# Mutations in a minibinder against a GIY-YIG domain-containing protein

The target was a GIY-YIG domain-containing protein from the Patescibacteria group.

Target sequence: MHYCYILKSLKDSSYYIGSTQDLKARLAKHNRKEVTYSASRAPFTIEWYSAFKSKDLALAFEKYLKSSSGFAFRNKRLLENSK

Starting binder: SSNMSIEQLIDAASLNVFIAIAASLLKGDGKAAAELQKILNKLVAADENSPEETFKEIKEELEKVEGEVKSELIKEYIKAAINYLKEVIEKIRQ

Co-folded model of the target and the binder:
Amino acid sequence: MHYCYILKSLKDSSYYIGSTQDLKARLAKHNRKEVTYSASRAPFTIEWYSAFKSKDLALAFEKYLKSSSGFAFRNKRLLENSK
Amino acid sequence: SSNMSIEQLIDAASLNVFIAIAASLLKGDGKAAAELQKILNKLVAADENSPEETFKEIKEELEKVEGEVKSELIKEYIKAAINYLKEVIEKIRQ
Repeated sequence: MHYCYILKSLKDSSYYIGSTQDLKARLAKHNRKEVTYSASRAPFTIEWYSAFKSKDLALAFEKYLKSSSGFAFRNKRLLENSK
Repeated sequence: SSNMSIEQLIDAASLNVFIAIAASLLKGDGKAAAELQKILNKLVAADENSPEETFKEIKEELEKVEGEVKSELIKEYIKAAINYLKEVIEKIRQ
């Protein structure tokens, strides 16, 4: 399984979007400050995730989720409504 | 399945349209990606207080795109979105 995920920083409430084959291990890596681009914002919690059978689809989803075209969707449907 | 709230069903439909867009980009179907983006924008603007006609129009637009695309991957996510919208319409009628 390939996961696309949104993390929320407990430090500054900012979000980090990524993908992985092992969600538990990847969250732990973020929280050990071993991911360069997220280290200053650790620790994190998982705000949202989805699993894909296809690696290529998971990467396409991640790329689109990070885009300006994906912004309104993720804020309205993945983050806002999950409350 | 039918125990989902209208808002949860809209979320599920929206997610499947979003995935269909990602699949369209992966498959190089820029026309499908653009058409589905317009549909997604309507779903993002909608909520449980939207009139039934809003969801019927979105469903019809999805059915049109489903008929135009060749990729079974893209079709599968469009079909899932259509099925969630059928549930939205059914719940509004209750």

All structures and binding effects were computed, not measured, and may be mistaken.

## Step 1: A22M/V44A

The predicted effect of A22M/V44A on binding was severely detrimental. In the starting binder, A22 of helix 1 lay against target A60 and F61, and V44 of helix 2 against target A72, F73 and K76. The variant had no reliable bound arrangement. Methionine may have crowded one site, or alanine underfilled the other. The starting design remained the current lead.

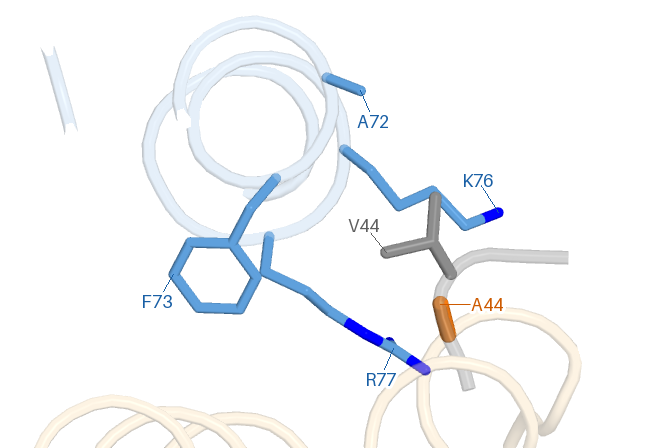
V44A beside target A72, F73, K76 and R77, with the old side chain gray, the new one orange and target residues blue. Throughout, dashed lines are the polar contacts of just the one model drawn; the text follows the consensus of the predictions, so the two can differ.

## Step 2: D11N

For D11N, the computed verdict was neutral. Binder D11, in helix 1, had formed a salt bridge with target R77 and a hydrogen bond with target N81. Asparagine replaced these with a hydrogen bond to R77, suggesting that the charge was dispensable here. The mutation was not kept.

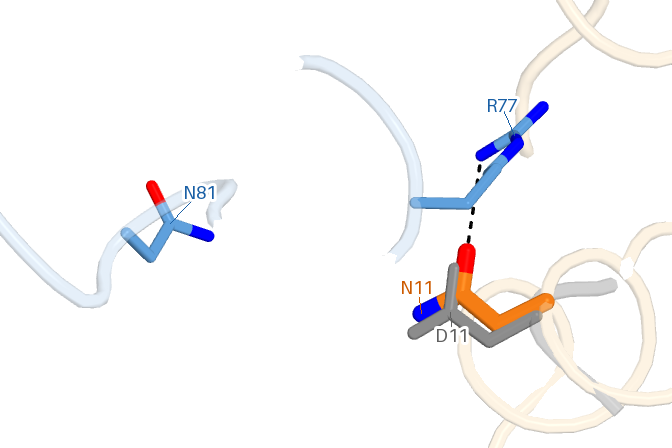
D11N with target R77 and N81.

## Step 3: A23E/L43D

The binder was altered by A23E/L43D, and its predicted grip was greatly loosened. Binder A23, in helix 1, had grazed target L57, while L43, in helix 2, had made a backbone hydrogen bond with target R77. The variant could not be placed with confidence and was discarded. Carboxylates are costly to shield from water, which may have mattered at either site.

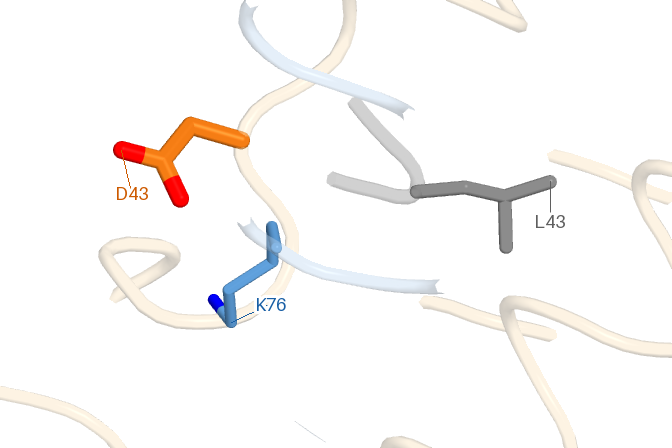
L43D near target K76, with the variant laid onto the earlier design's pose.

## Step 4: A22P

Judged against the current lead, the A22P variant's modelled hold was far looser. The fit of binder A22 against target A60 and F61 gave way to an uncertain complex. Proline lacks the amide hydrogen that a helix needs, so it probably distorted helix 1. Alanine stayed.

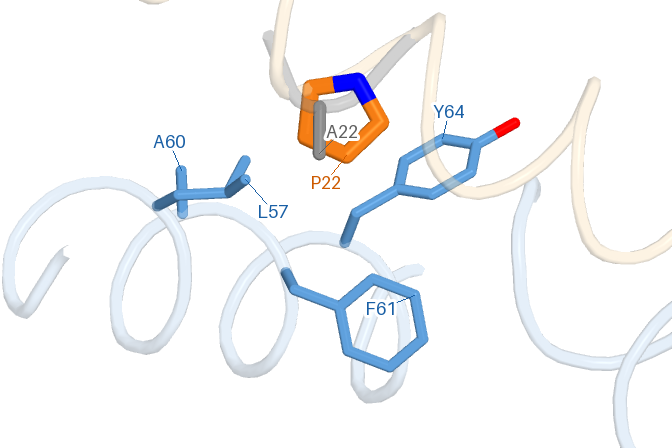
A22P among target L57, A60, F61 and Y64.

## Step 5: I19W/Y77N

According to the model, I19W/Y77N likely diminished binding sharply. Binder I19, in helix 1, had nestled among target F52, L57 and F61, and binder Y77 had reached L57 from helix 4. No dependable complex emerged, and the pair was dropped. Tryptophan may have been too large for this hydrophobic patch, though asparagine could also have contributed.

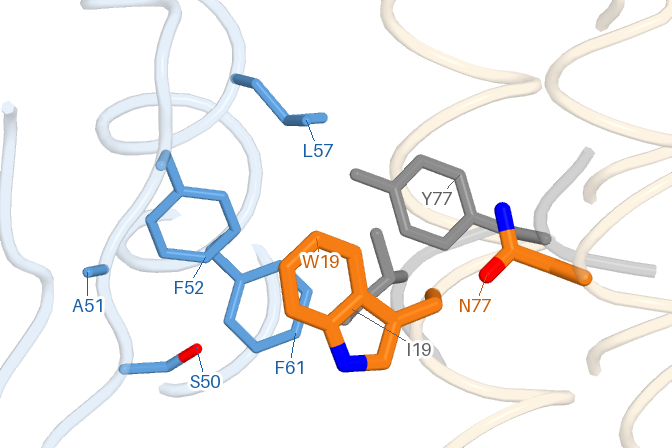
I19W/Y77N with target S50, A51, F52, L57 and F61.

## Step 6: L25Y/Q37Y

L25Y/Q37Y greatly weakened predicted binding. Both binder residues had engaged target Y64, L25 by packing from helix 1 and Q37 by a hydrogen bond from helix 2. The added rings may have crowded that tyrosine, but the variant's placement was too uncertain to tell. Neither was retained.

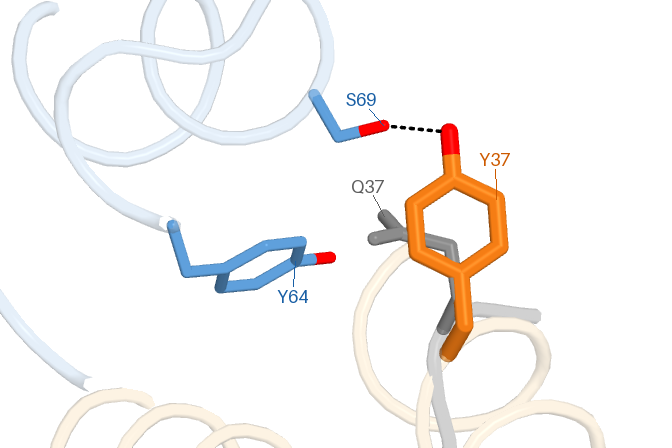
Q37Y with target Y64 and S69.

## Step 7: L26Y/V44W

The computed effect of L26Y/V44W was strongly unfavorable. Binder L26, in helix 1, had rested on target D56 and L57, and binder V44 on target A72, F73 and K76. Either aromatic replacement may have exceeded the available room. The variant found no convincing binding mode and was set aside.

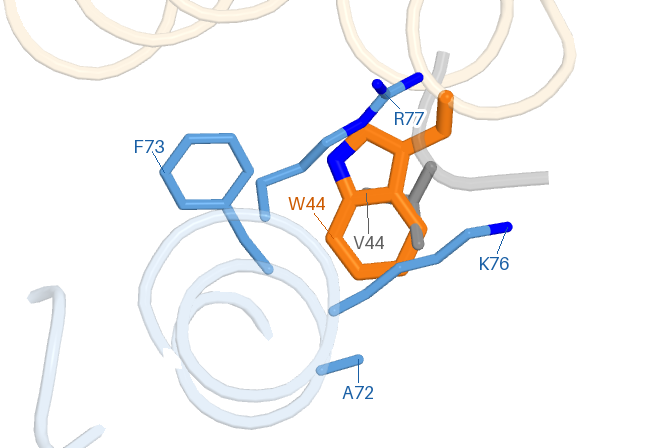
V44W with target A72, F73, K76 and R77.

## Step 8: L43Y/A46D

For L43Y/A46D, the predicted verdict was a heavy loss. Binder L43 and the nearby loop residue A46 had made backbone hydrogen bonds with target R77. Such bonds depend on local conformation, which the new side chains may have disturbed, but no trustworthy complex was available to show it. The starting design was still the current lead.

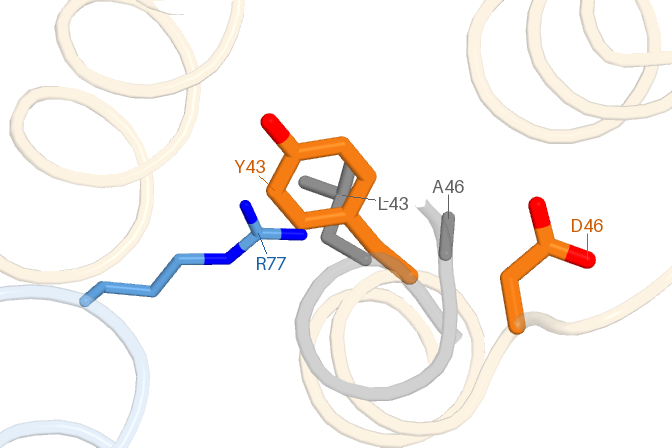
L43Y/A46D with target R77.

## Step 9: I10L/D11N

With I10L/D11N in helix 1, the binder's modelled grip was tightened. Binder I10 had packed against target R77, whereas L10 only brushed it. Binder N11 traded the salt bridge for packing and a hydrogen bond to R77, and binder S14 gained a hydrogen bond to the same arginine.

Because D11N alone had been neutral, the gain apparently required I10L, by itself or with asparagine. Leucine perhaps let the arginine settle among its polar partners. This variant became the current lead.

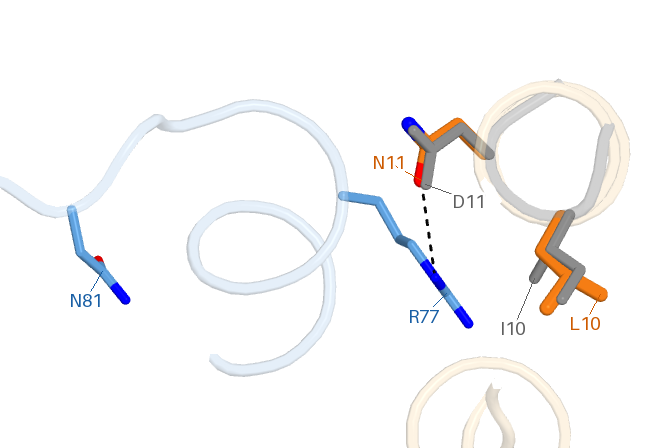
I10L/D11N with target R77 and N81.

## Step 10: F18G/V44M

Against the current lead, the F18G/V44M variant's predicted hold was firmer. Binder F18, in helix 1, had contacted target F61, Y64, L65, G70 and F73, while glycine scarcely reached F61 and Y64. Binder M44 still met target F73 and K76 but lost valine's contact with A72 and the backbone hydrogen bond to K76. Binder S14 and L15 also stopped packing against target F73, as did binder L25 against target Y64.

These losses did not explain the improvement. Both mutations were carried forward.

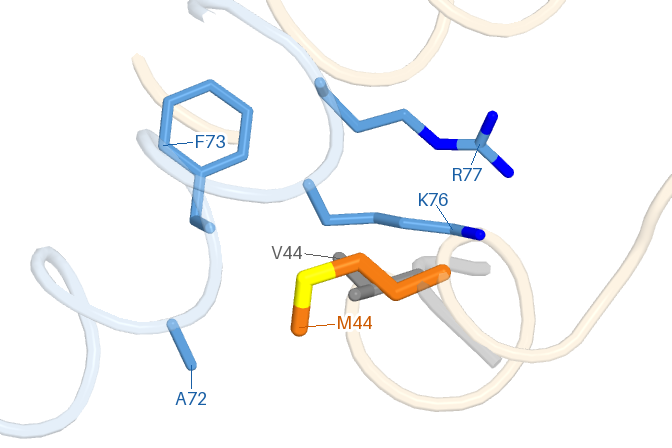
V44M with target A72, F73, K76 and R77.

## Step 11: M44V

By the model's account, the reversion M44V likely enhanced binding. Valine recovered the packing against target A72 and the backbone hydrogen bond to target K76. Binder S14 regained target F73, and binder Q37 added a hydrogen bond to the backbone of target S69.

This variant became the current lead. It differed from the step 9 design only by F18G, so that mutation was itself favorable in the predictions. Removing the ring may have let the helix sit more comfortably against the target's aromatic residues.

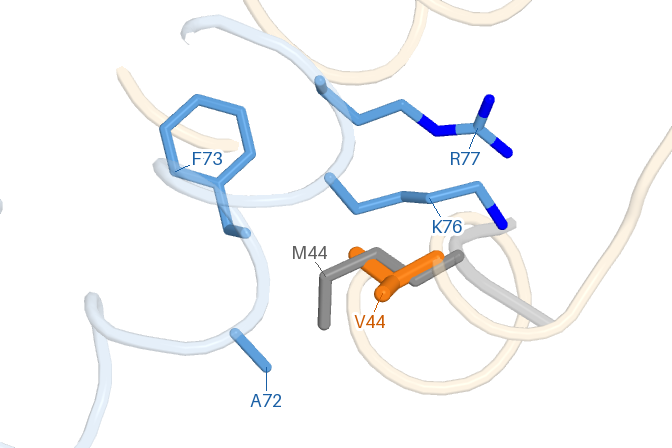
M44V with target A72, F73, K76 and R77.

## Step 12: A22F/A23V

A22F/A23V drastically weakened computed binding. The binder's alanines had faced target A60, F61 and, marginally, L57. With larger side chains no credible complex formed, and the pair was rejected. Together with step 1, this suggested little room at position 22, although neither enlargement was tested alone.

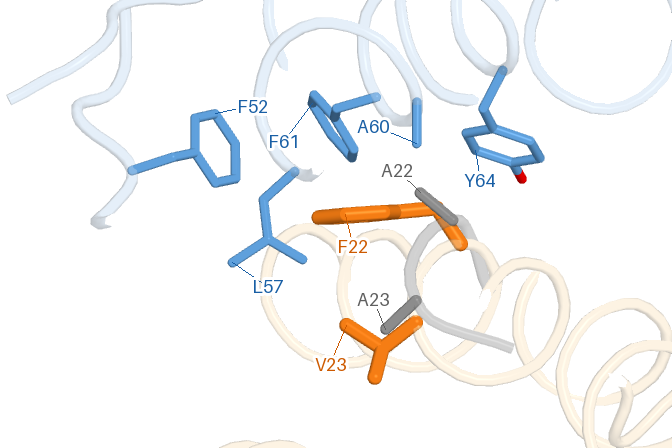
A22F/A23V with target F52, L57, A60, F61 and Y64.

## Step 13: S5N/E7K

The predicted effect of S5N/E7K was neutral. Binder position 5, in a loop, had no persistent target contact in either form. In helix 1, binder E7 gave up its salt bridge with target R77, and lysine merely skimmed target N81. Binder A46 gained a backbone hydrogen bond to target K76. The salt bridge thus seemed minor or compensated, and the current lead stood.

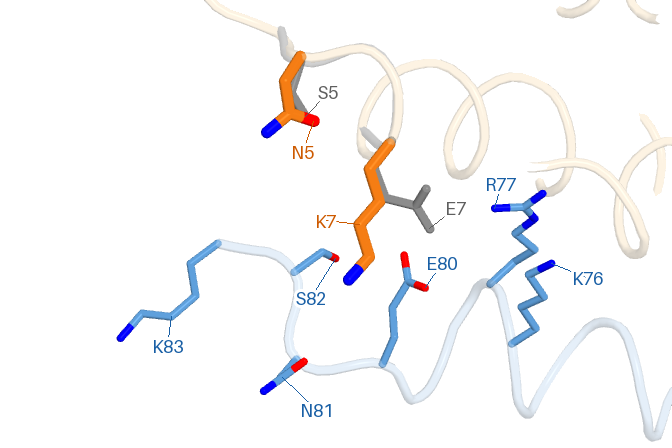
S5N/E7K with target K76, R77 and E80 through K83.

## Step 14: G18A/P51S

For G18A/P51S, the modelled verdict was neither gain nor loss. Unlike glycine, binder A18 packed against target F61, Y64 and F73, and binder L15 regained F73. Binder loop position 51 had no steady target contact before or after. A methyl group seemed tolerable at position 18, but the extra contacts brought no evident advantage, and the pair was not adopted.

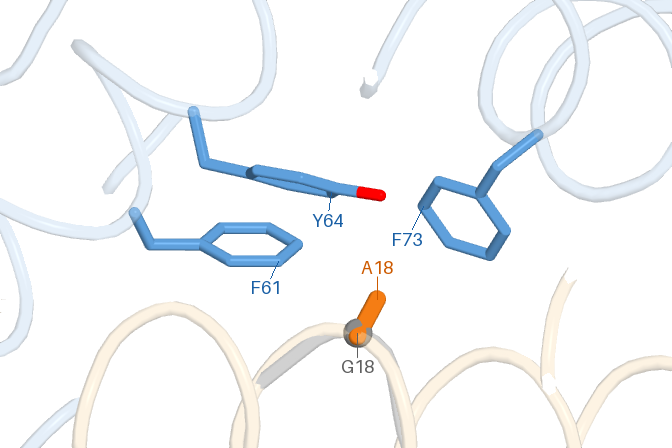
G18A with target F61, Y64 and F73.

## Step 15: I19Y/Q37L

The binder was altered by I19Y/Q37L, and its expected grip was much loosened. Binder Y19 kept target F52 and F61 and hydrogen-bonded to target S50, but lost isoleucine's contact with L57. Binder L15 also lost target F61. Binder L37 lay against target Y64 without glutamine's hydrogen bonds to Y64 and S69. Either the altered hydrophobic fit or the missing polar links could have been responsible. Neither mutation was kept.

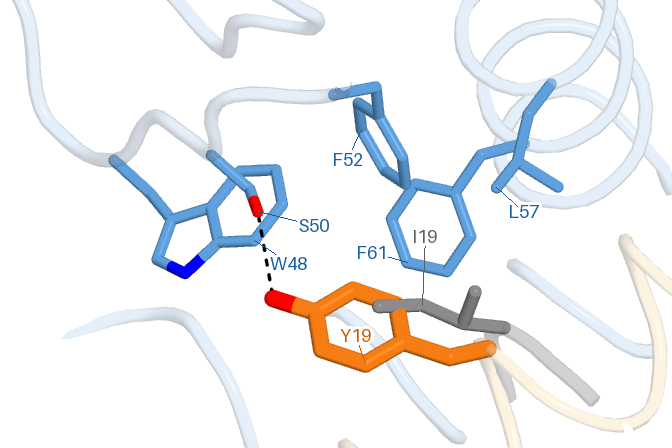
I19Y with target W48, S50, F52, L57 and F61.

## Step 16: Y77M

Compared with the current lead, the Y77M variant's predicted hold was neither firmer nor looser. Methionine in helix 4 lost tyrosine's contact with target L57. Binder L10 gained packing against target R77, while binder S14 lost its hydrogen bond to it. The tyrosine's contact appeared dispensable, and the current lead was unchanged.

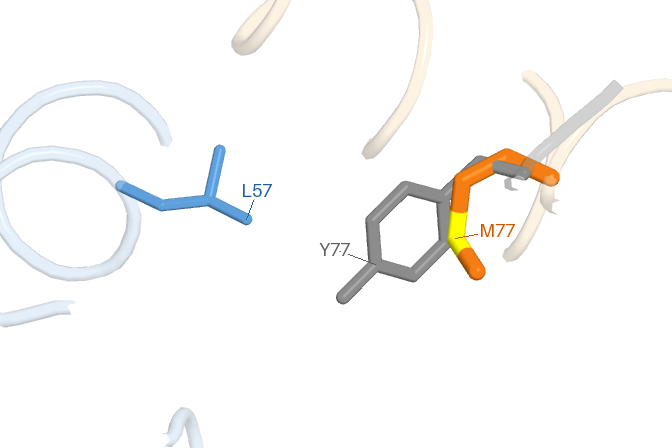
Y77M with target L57.

## The final design: I10L/D11N/F18G

The best design came from step 11 and was predicted to bind far better than the start, with a confidently modelled interface.

Final binder: SSNMSIEQLLNAASLNVGIAIAASLLKGDGKAAAELQKILNKLVAADENSPEETFKEIKEELEKVEGEVKSELIKEYIKAAINYLKEVIEKIRQ

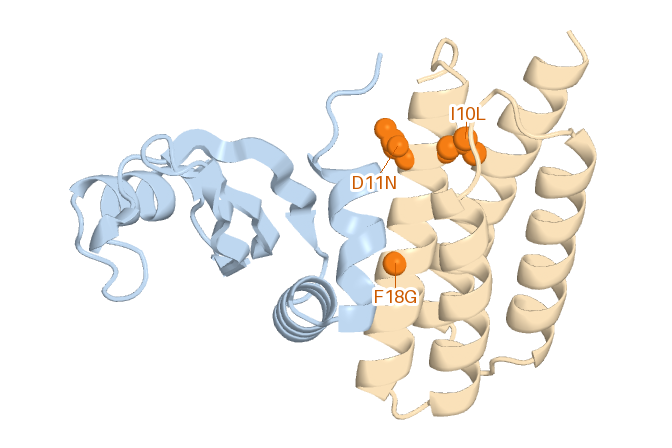
The final complex, with the target pale blue, the binder pale orange and the I10L/D11N/F18G sites as orange spheres.

## What the predictions favored

The favored interface rested on binder helices 1 and 2. Aliphatic L15 and I19 and small A22 covered the hydrophobic surface of target W48, F52, L57, A60 and F61. Binder position 18 did better small, with glycine preferred to phenylalanine and alanine apparently tolerated. At binder position 44, valine suited target A72, F73 and K76 better than methionine.

Among polar contacts, the favored design used Q37 to bond with target Y64 and S69. It held target R77 through N11, S14 and backbone bonds from L43 and A46, with leucine alongside at position 10. Negative charge at binder positions 7 and 11 appeared optional.

The predictions argued against proline at binder position 22. On the weaker evidence of paired mutations, they also discouraged bulkier residues at 19 and 22, replacing Q37, tryptophan or alanine at 44, and acids at 23, 43 and 46.